A minibinder against a mycobacterial PPE family protein

A tryptophan stands out on the target, a PPE family protein from Mycobacteriaceae, amid a partly hydrophobic helical surface bordered by charged side chains. The starting design is a 64-residue minibinder with two helices. All structures and binding changes described here are computed predictions, not laboratory observations.

Target sequence: MRTPALLAMASTIDDLTAPAELVAAPQGPYRHSELAVWEALTQSLLEYPRIWGSVEEGAMVLGEEVDELWEDVRANRIGHARREAAQVGAMAIRFIADLYNPVGPAGDRCRAAMAEQRAVRAAVGPPQRVLSSSHEGFGFLRREYDALWSAVRFEDPARPAAARVAGMAVRFIAEIANESPVLGRVP

Starting binder: MRRRSDFTEAEVDALDDFLLDRLFDSLIEATNLAESGRISAEEAARIMAQQRREVMARFEELRR

The two are predicted to dock like this:
């Protein structure tokens, strides 16, 4: 049935299977990690639609998710850790969208924040080795969160650190324990 | 209609990216409609869950 399914899928996709779009849109496994973040984000927006009132509020909400991620990492609950990293990413995207770009529909603001996160990951530079463990992944993410808190405390813009937290969450999901071996991750 | 054997790995990857973009667009629109009150939050969640199931089934088909 795979061949008929691929043909049906292609036939329901008008011109988007056109060669130009196929060539112009290569990405891969980090896109699936962004989807996990996005799904957590939409649940948050539907359940808690109120825009956060301050960077302090945002930092505390994000910090709660970071603490929960650590509990899962420390306990070696990798599946839970991946799901919690999606929550961390979602709250970091909300931090940007609510506090630094609050104008317009929430979905559009969050799309722009996701693109900002993607640009930050792209700007890190040449290919990196994959994360070697969930502890390493958490360590990199926690350093970015600590930078976010420092910016909040010193009244500096926290937006760049929030984008880096979101980027590390996407990386964590993509590189730490995945049932699908997309980038050499292991379950 | 094209058969699975007619798709290169690059074409499969591009179809995967297209499905992700379509899913992102759907999630964004449902979120915006719920925010504006055009649909309820419960209806938005139902639409999102349905779209996710359909797209994930397509991903599984692409990966076989």
């Amino acid at each position: 049935m795979r061949t008929p399914a691929l043909l049906a899928m292609a036939s329901t996709i008008d011109d988007l299977t056109a060669p130009a779009e196929l060539v112009a849109a290569p990405q891969g496994p980090y896109r699936h990690s962004e989807l996990a973040v996005w799904e957590a984000l939409t649940q948050s927006l539907l359940e808690y639609p109120r825009i956060w009132g301050s960077v302090e509020e945002g930092a505390m909400v994000l910090g709660e998710e970071v603490d929960e991620l650590w509990e899962d990492v420390r306990a070696n609950r990798i599946g839970h850790a991946r799901r919690e990293a999606a929550q961390v990413g979602a709250m970091a995207i909300r931090f940007i969208a609510d506090l630094y770009n609050p104008v317009g529909p929430a979905g559009d603001r969050c799309r722009a924040a996701m693109a900002e996160q993607r640009a930050v990951r792209a700007a890190v530079g040449p290919p990196q080795r994959v994360l070697s463990s969930s502890h390493e992944g958490f360590g990199f993410l926690r350093r970015e969160y600590d930078a976010l808190w420092s910016a909040v405390r010193f009244e500096d813009p926290a937006r760049p650190a929030a984008a880096r937290v979101a980027g590390m969450a996407v990386r964590f999901i993509a590189e730490i324990a995945n049932e699908s071996p997309v980038l050499g991750r292991v379950p | 209609m094209r058969r699975r054997s007619d798709f290169t790995e690059a074409e499969v990857d591009a179809l995967d990216d297209f499905l992700l973009d379509r899913l992102f667009d759907s999630l964004i629109e449902a979120t915006n409609l719920a925010e504006s009150g055009r649909i309820s939050a419960e209806e938005a969640a139902r639409i999102m869950a349905q779209q996710r199931r359909e797209v994930m089934a397509r991903f599984e088909e692409l990966r076989r």

The binder's first helix runs across the site, placing Phe24 and Ile28 against that tryptophan, target Trp38. Its second helix meets target His32, Glu39, Thr42 and Leu46. Each trial mutates the parent sequence, meaning the best design so far, and is compared with it.

Trial 1. Asn32Gln is predicted to bind much more weakly. Binder Asn32, in the first helix, rests against target Pro105 and hydrogen-bonds to Asp108 and the backbone of Gly107, where a target loop turns into a helix. With glutamine, the model finds no reliable binding arrangement. The amide is preserved but sits one carbon farther out, which suggests that these bonds depend on exact reach.

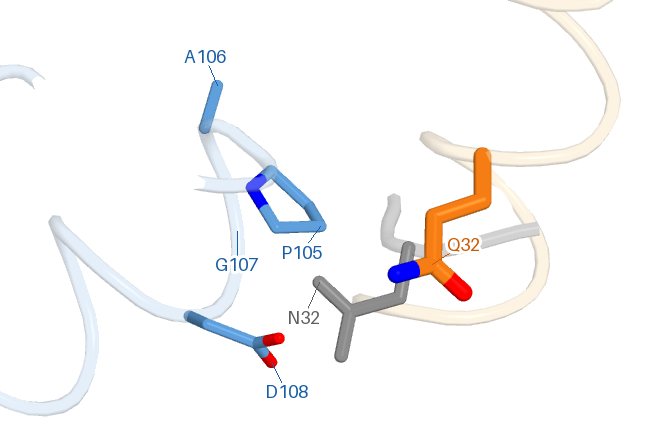
Asn32Gln, with the old side chain in gray, the new one in orange and target Pro105, Ala106, Gly107 and Asp108 in blue. The close-ups each come from a single predicted structure, whose polar contacts are dashed; the text counts only contacts that most of the models share.

Trial 2. Phe7Val/Asn32Asp/Leu62Phe scores far below the parent sequence. Binder positions 7 and 62 have no lasting target contacts beforehand, and the mutant cannot be placed with confidence. Aspartate keeps the length of Asn32 but loses its hydrogen-bond donor and would bring negative charge beside target Asp108. That is a plausible cause, although the other mutations may contribute.

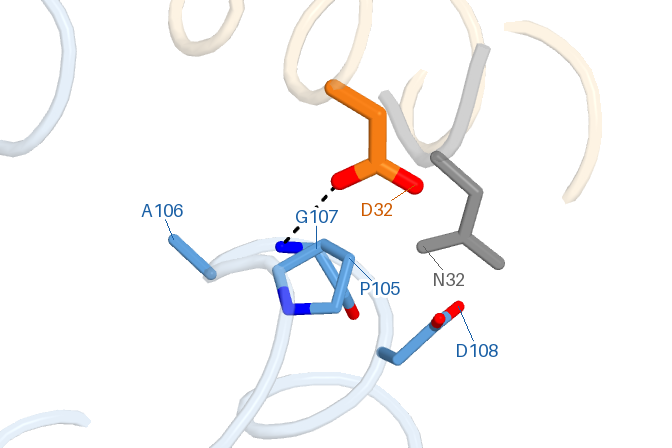
Asn32Asp beside target Pro105, Ala106, Gly107 and Asp108.

Trial 3. Glu61Leu is predicted to be tolerated, with essentially no change. Neither side chain at this position, late in the binder's second helix, holds a contact with the target. The binder shifts, but charge here appears to matter little. The parent sequence stays.

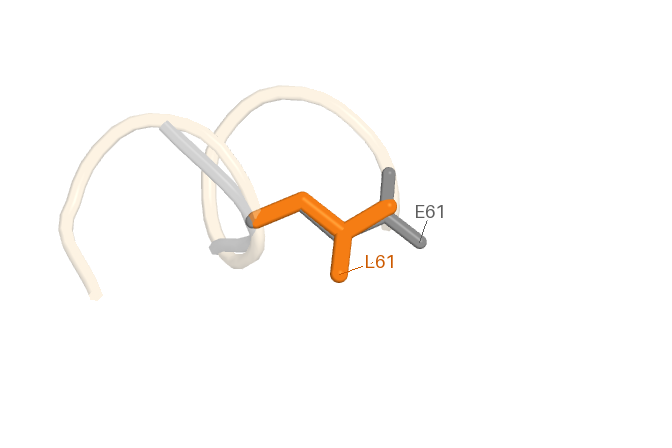
Glu61Leu, with the old binder laid onto the new pose and no target residue near enough to draw.

Trial 4. Phe24Leu is predicted to bind more tightly and becomes the parent sequence. In the middle of the first helix, phenylalanine lies against target Glu34, Leu35 and Trp38, whereas leucine retains only Trp38 as the binder repositions. A smaller hydrophobic side chain may let the helix settle more comfortably beside the indole ring, even though it touches less of the target.

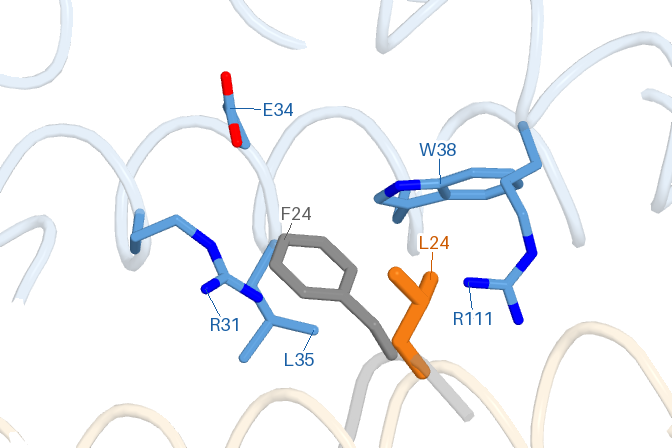
Phe24Leu among target Arg31, Glu34, Leu35, Trp38 and Arg111.

Trial 5. With Leu23Met, predicted binding is much weaker. Both side chains reach from the first helix to target Leu35. As the binder moves, its Phe18 picks up target Thr12 and its Asp16 stops packing against target His32. Branched leucine may fit here better than long, flexible methionine, but the contacts do not account for so large a drop.

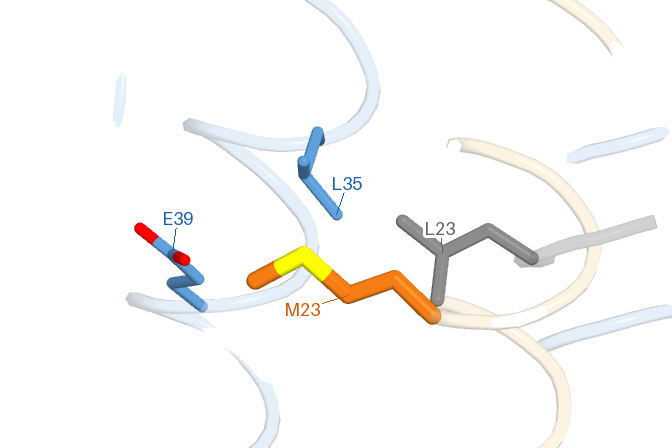
Leu23Met near target Leu35 and Glu39.

Trial 6. Ile28Lys is predicted to be highly damaging. Lysine keeps isoleucine's contacts with target Trp38, Gly107 and Arg111 and adds a salt bridge to Asp108. However, the helix shifts: binder Asp21 trades its salt bridge with target Arg31 for one with Arg111, and binder Asp16 lets go of target His32. The new ion pair apparently cannot make up for this rearrangement, or for placing a positive charge between a tryptophan and an arginine.

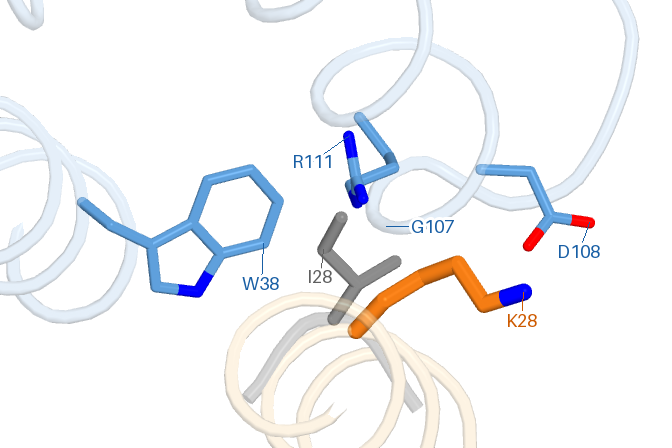
Ile28Lys with target Trp38, Gly107, Asp108 and Arg111, the old binder laid onto the new pose.

Trial 7. Phe18His/Arg52Val/Glu61Asp is far less likely to bind, by the model. Histidine keeps the contact of binder Phe18 with target Leu16, though it is more polar. Valine still touches target Glu39 from the second helix but cannot form the salt bridge of Arg52, and position 61 remains out of contact. Binder Asp16 also loses target His32. The missing ion pair and the polar ring are both reasonable suspects, and this trial cannot separate them.

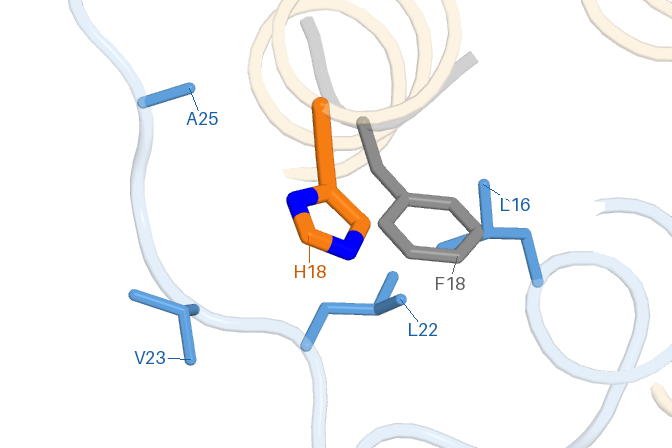
Phe18His near target Leu16, Leu22, Val23 and Ala25, the old binder laid onto the new pose.

Trial 8. Ser5Asn scores level with the parent sequence and is not kept. One small polar residue replaces another in the binder's N-terminal loop, and neither has a stable partner on the target, consistent with the lack of effect.

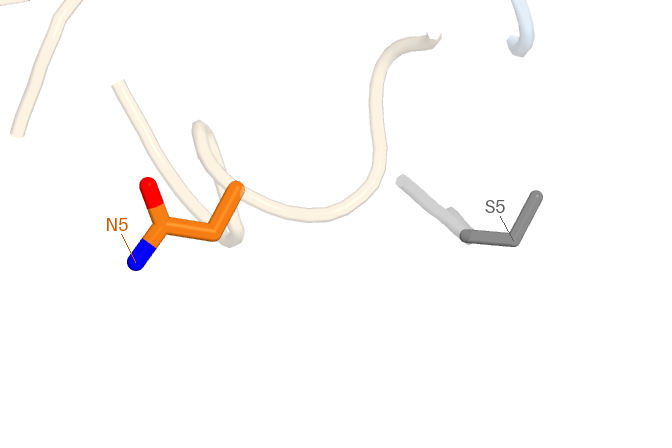
Ser5Asn, with the old binder laid onto the new pose and no target residue within drawing range.

Trial 9. Leu24Asn is predicted to bind more weakly. Asparagine still touches target Trp38, while binder Phe18 gains target Thr12 and binder Asp16 no longer packs against target His32. Since asparagine is close to leucine in shape, the likely problem is a polar amide pressed against the ring without a hydrogen-bond partner. Trimming the original phenylalanine seems to help only if the replacement is nonpolar.

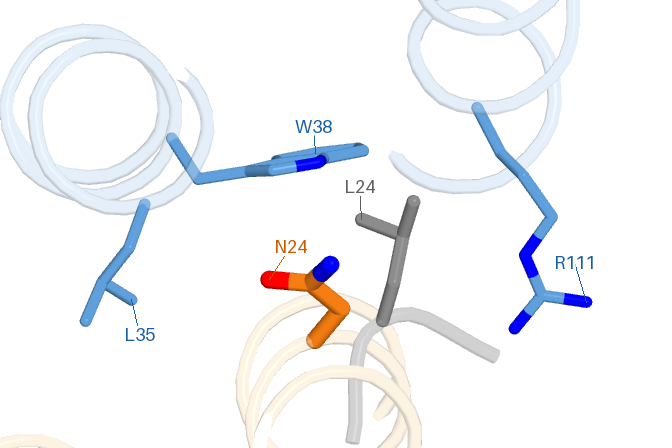
Leu24Asn beside target Leu35, Trp38 and Arg111.

Trial 10. Ile28Gln/Asn32Tyr/Ala41Ile scores far below the parent sequence, and no dependable complex emerges. The mutations make the contact with target Trp38 more polar, put a large ring where Asn32 bonds to target Gly107 and Asp108, and enlarge an alanine that only grazes target Leu46. Positions 28 and 32 have each proved sensitive alone, so either could be responsible.

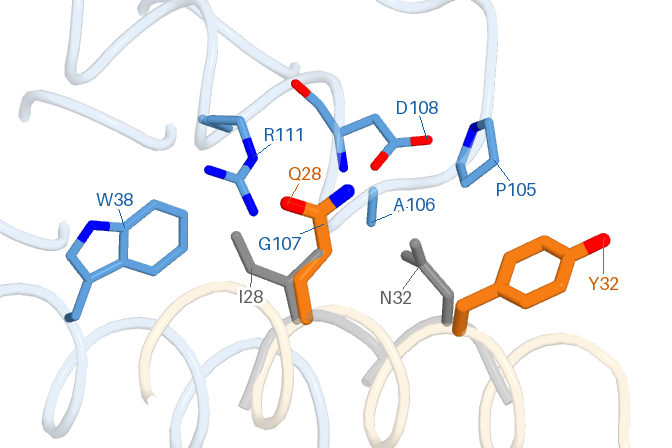
Ile28Gln and Asn32Tyr, laid onto the earlier pose, with target Trp38, Pro105 to Asp108 and Arg111.

Trial 11. For Asp16Ser/Asp21Thr/Asn32Thr, predicted binding is much weaker. In the parent sequence, these first-helix residues supply a hydrogen bond to target His32, a salt bridge to target Arg31 and the bonds to target Gly107 and Asp108. The mutant's placement is uncertain. Short, neutral hydroxyl side chains probably lack the reach or charge for these roles, though no single mutation can be blamed.

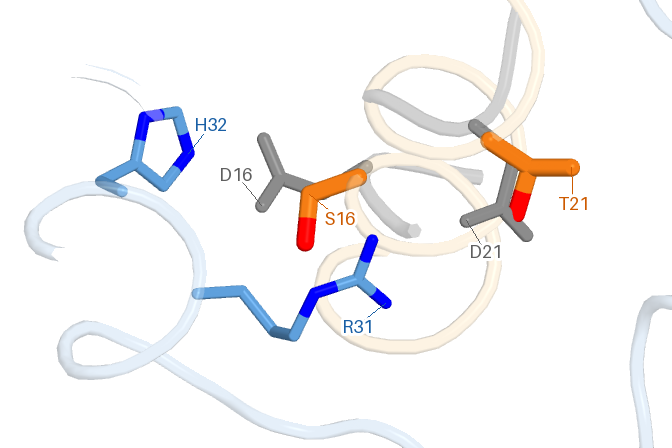
Asp21Thr and Asp16Ser, laid onto the earlier pose, with target Arg31 and His32.

Trial 12. Ala10Met/Glu35Ile/Glu61Asp is predicted to be damaging. Binder Glu35, toward the end of the first helix, lies against target Pro105 and Ala106 and hydrogen-bonds to the Ala106 backbone. Isoleucine cannot make that bond and merely brushes target Leu45 and Ala106. Positions 10 and 61 lack steady contacts before and after, so the lost bond is the most apparent explanation, though it is not tested alone.

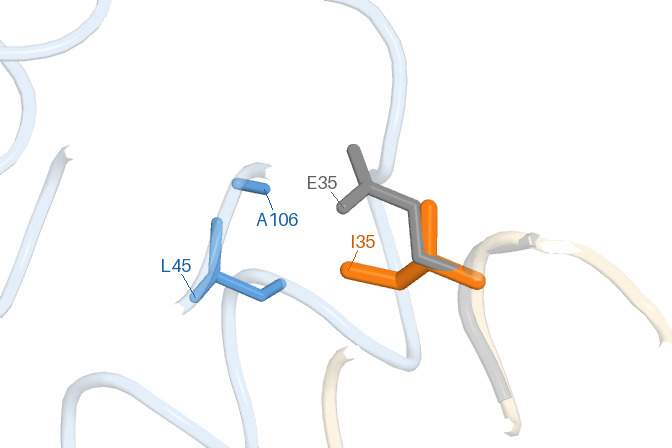
Glu35Ile near target Leu45 and Ala106, the old binder laid onto the new pose.

Trial 13. By the model, Ser5Ile/Leu19Thr/Ala45Trp is much less likely to bind. In the parent sequence, binder Ser5 is free of the target, Leu19 leans on target Ile13, and Ala45 lightly touches target Leu46. The mutant has no trustworthy docked position. Threonine offers less hydrophobic surface and suits helices less well, while tryptophan may crowd the second helix against the target. Their shares are unknown.

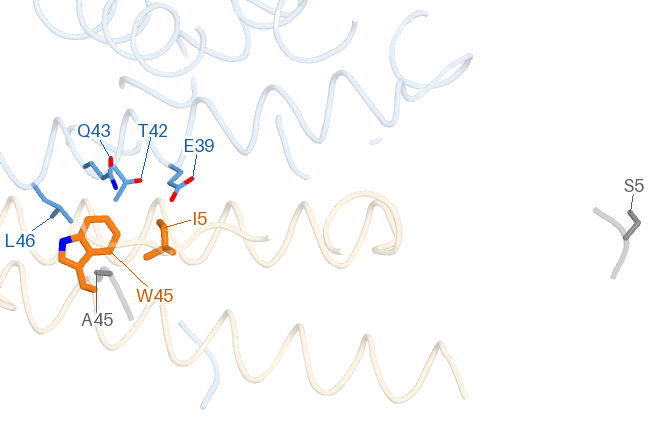
Ala45Trp and Ser5Ile, with target Glu39, Thr42, Gln43 and Leu46.

Trial 14. Arg4Asp/Leu24Phe/Glu35Gln is predicted to bind far more weakly. Binder position 4 stays out of contact, and phenylalanine regains target Glu34 and Leu35 alongside Trp38. Glutamine still touches target Ala106, but loses Pro105 and hydrogen-bonds to the backbone of Leu45 instead. Undoing trial 4 presumably costs something, and the redirected bond or the charge changes may add to it.

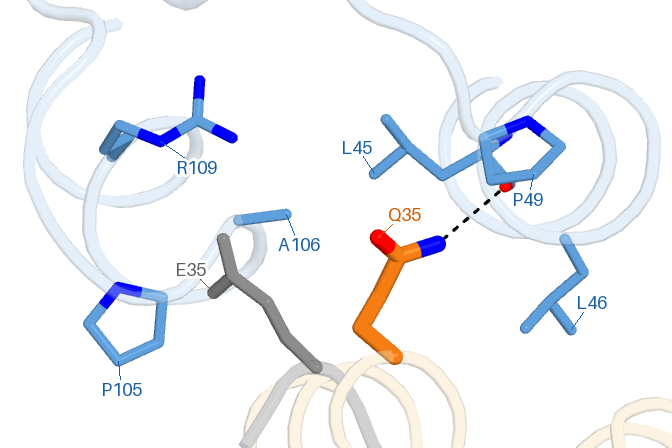
Glu35Gln among target Leu45, Leu46, Pro49, Pro105, Ala106 and Arg109.

Trial 15. Phe59Leu/Glu61Ile/Arg64Gln is predicted to be advantageous, and all three mutations pass into the parent sequence. Near the binder's C-terminus, Phe59 rests on target His32, which leucine only skims. Positions 61 and 64 have no steady contacts either way, and binder Leu20 loses target Leu35 as the binder shifts. The contacts do not explain the gain, and no single mutation can take the credit.

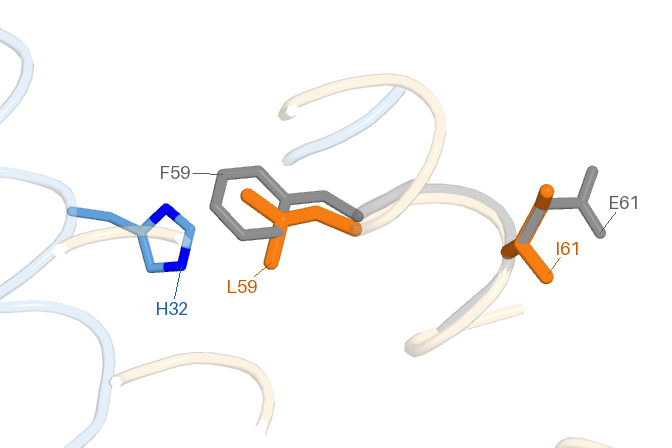
Glu61Ile and Phe59Leu with target His32, the old binder laid onto the new pose.

Trial 16. Leu24Val scores above the parent sequence and is carried forward. Valine keeps the contact with target Trp38, and the binder moves so that its Phe7 meets target Leu16. Taken with phenylalanine, leucine and asparagine, this suggests that position 24 suits a compact, nonpolar side chain, perhaps because it leaves room for the rest of the helix to seat.

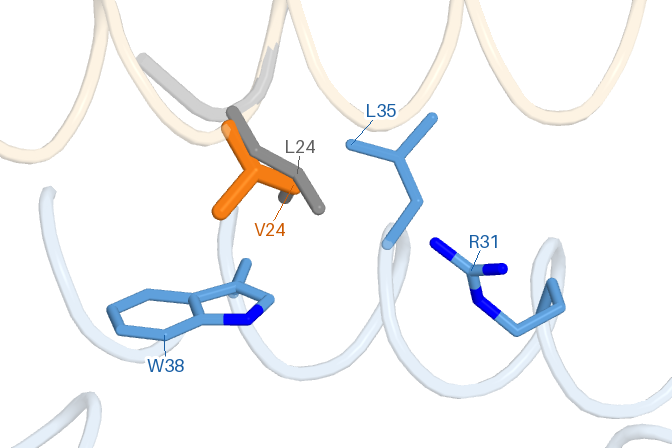
Leu24Val beside target Arg31, Leu35 and Trp38.

The best design overall carries Phe24Val/Phe59Leu/Glu61Ile/Arg64Gln. It is predicted to bind much more tightly than the starting design, and its interface is modelled with confidence.

Final binder: MRRRSDFTEAEVDALDDFLLDRLVDSLIEATNLAESGRISAEEAARIMAQQRREVMARLEILRQ

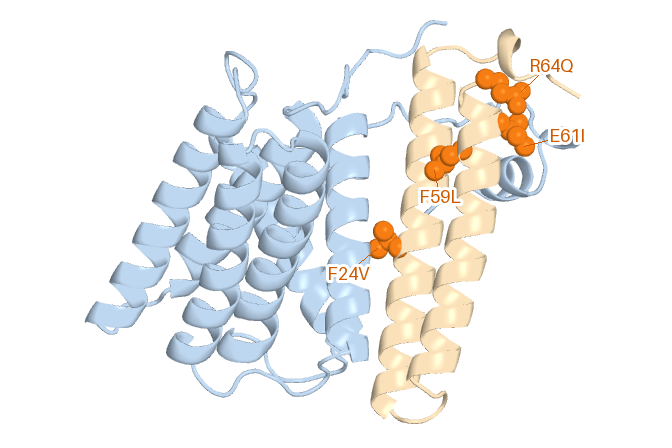
The final complex, with the target in pale blue, the binder in pale orange and side chains that differ from the start as orange spheres.

For this target, the predictions favor compact hydrophobic side chains along the first helix: valine at binder position 24 and isoleucine at 28 against target Trp38, and leucine at 23 against target Leu35. They also favor asparagine at 32 for target Gly107 and Asp108, since every variant that replaces it loses a well-defined complex.

With evidence only from combined mutations, they support keeping binder Glu35 for the target Ala106 backbone, Asp16 for target His32, Asp21 for target Arg31 and Arg52 for target Glu39, along with hydrophobic residues at 18 and 19. Binder positions 5 and 61 appear to allow variation. The predictions argue against aromatic bulk or a polar amide at 24, methionine at 23, lysine at 28 and even a slight lengthening at 32. An added contact or salt bridge is no assurance of stronger predicted binding, especially when it pulls the first helix away from target Arg31 and His32.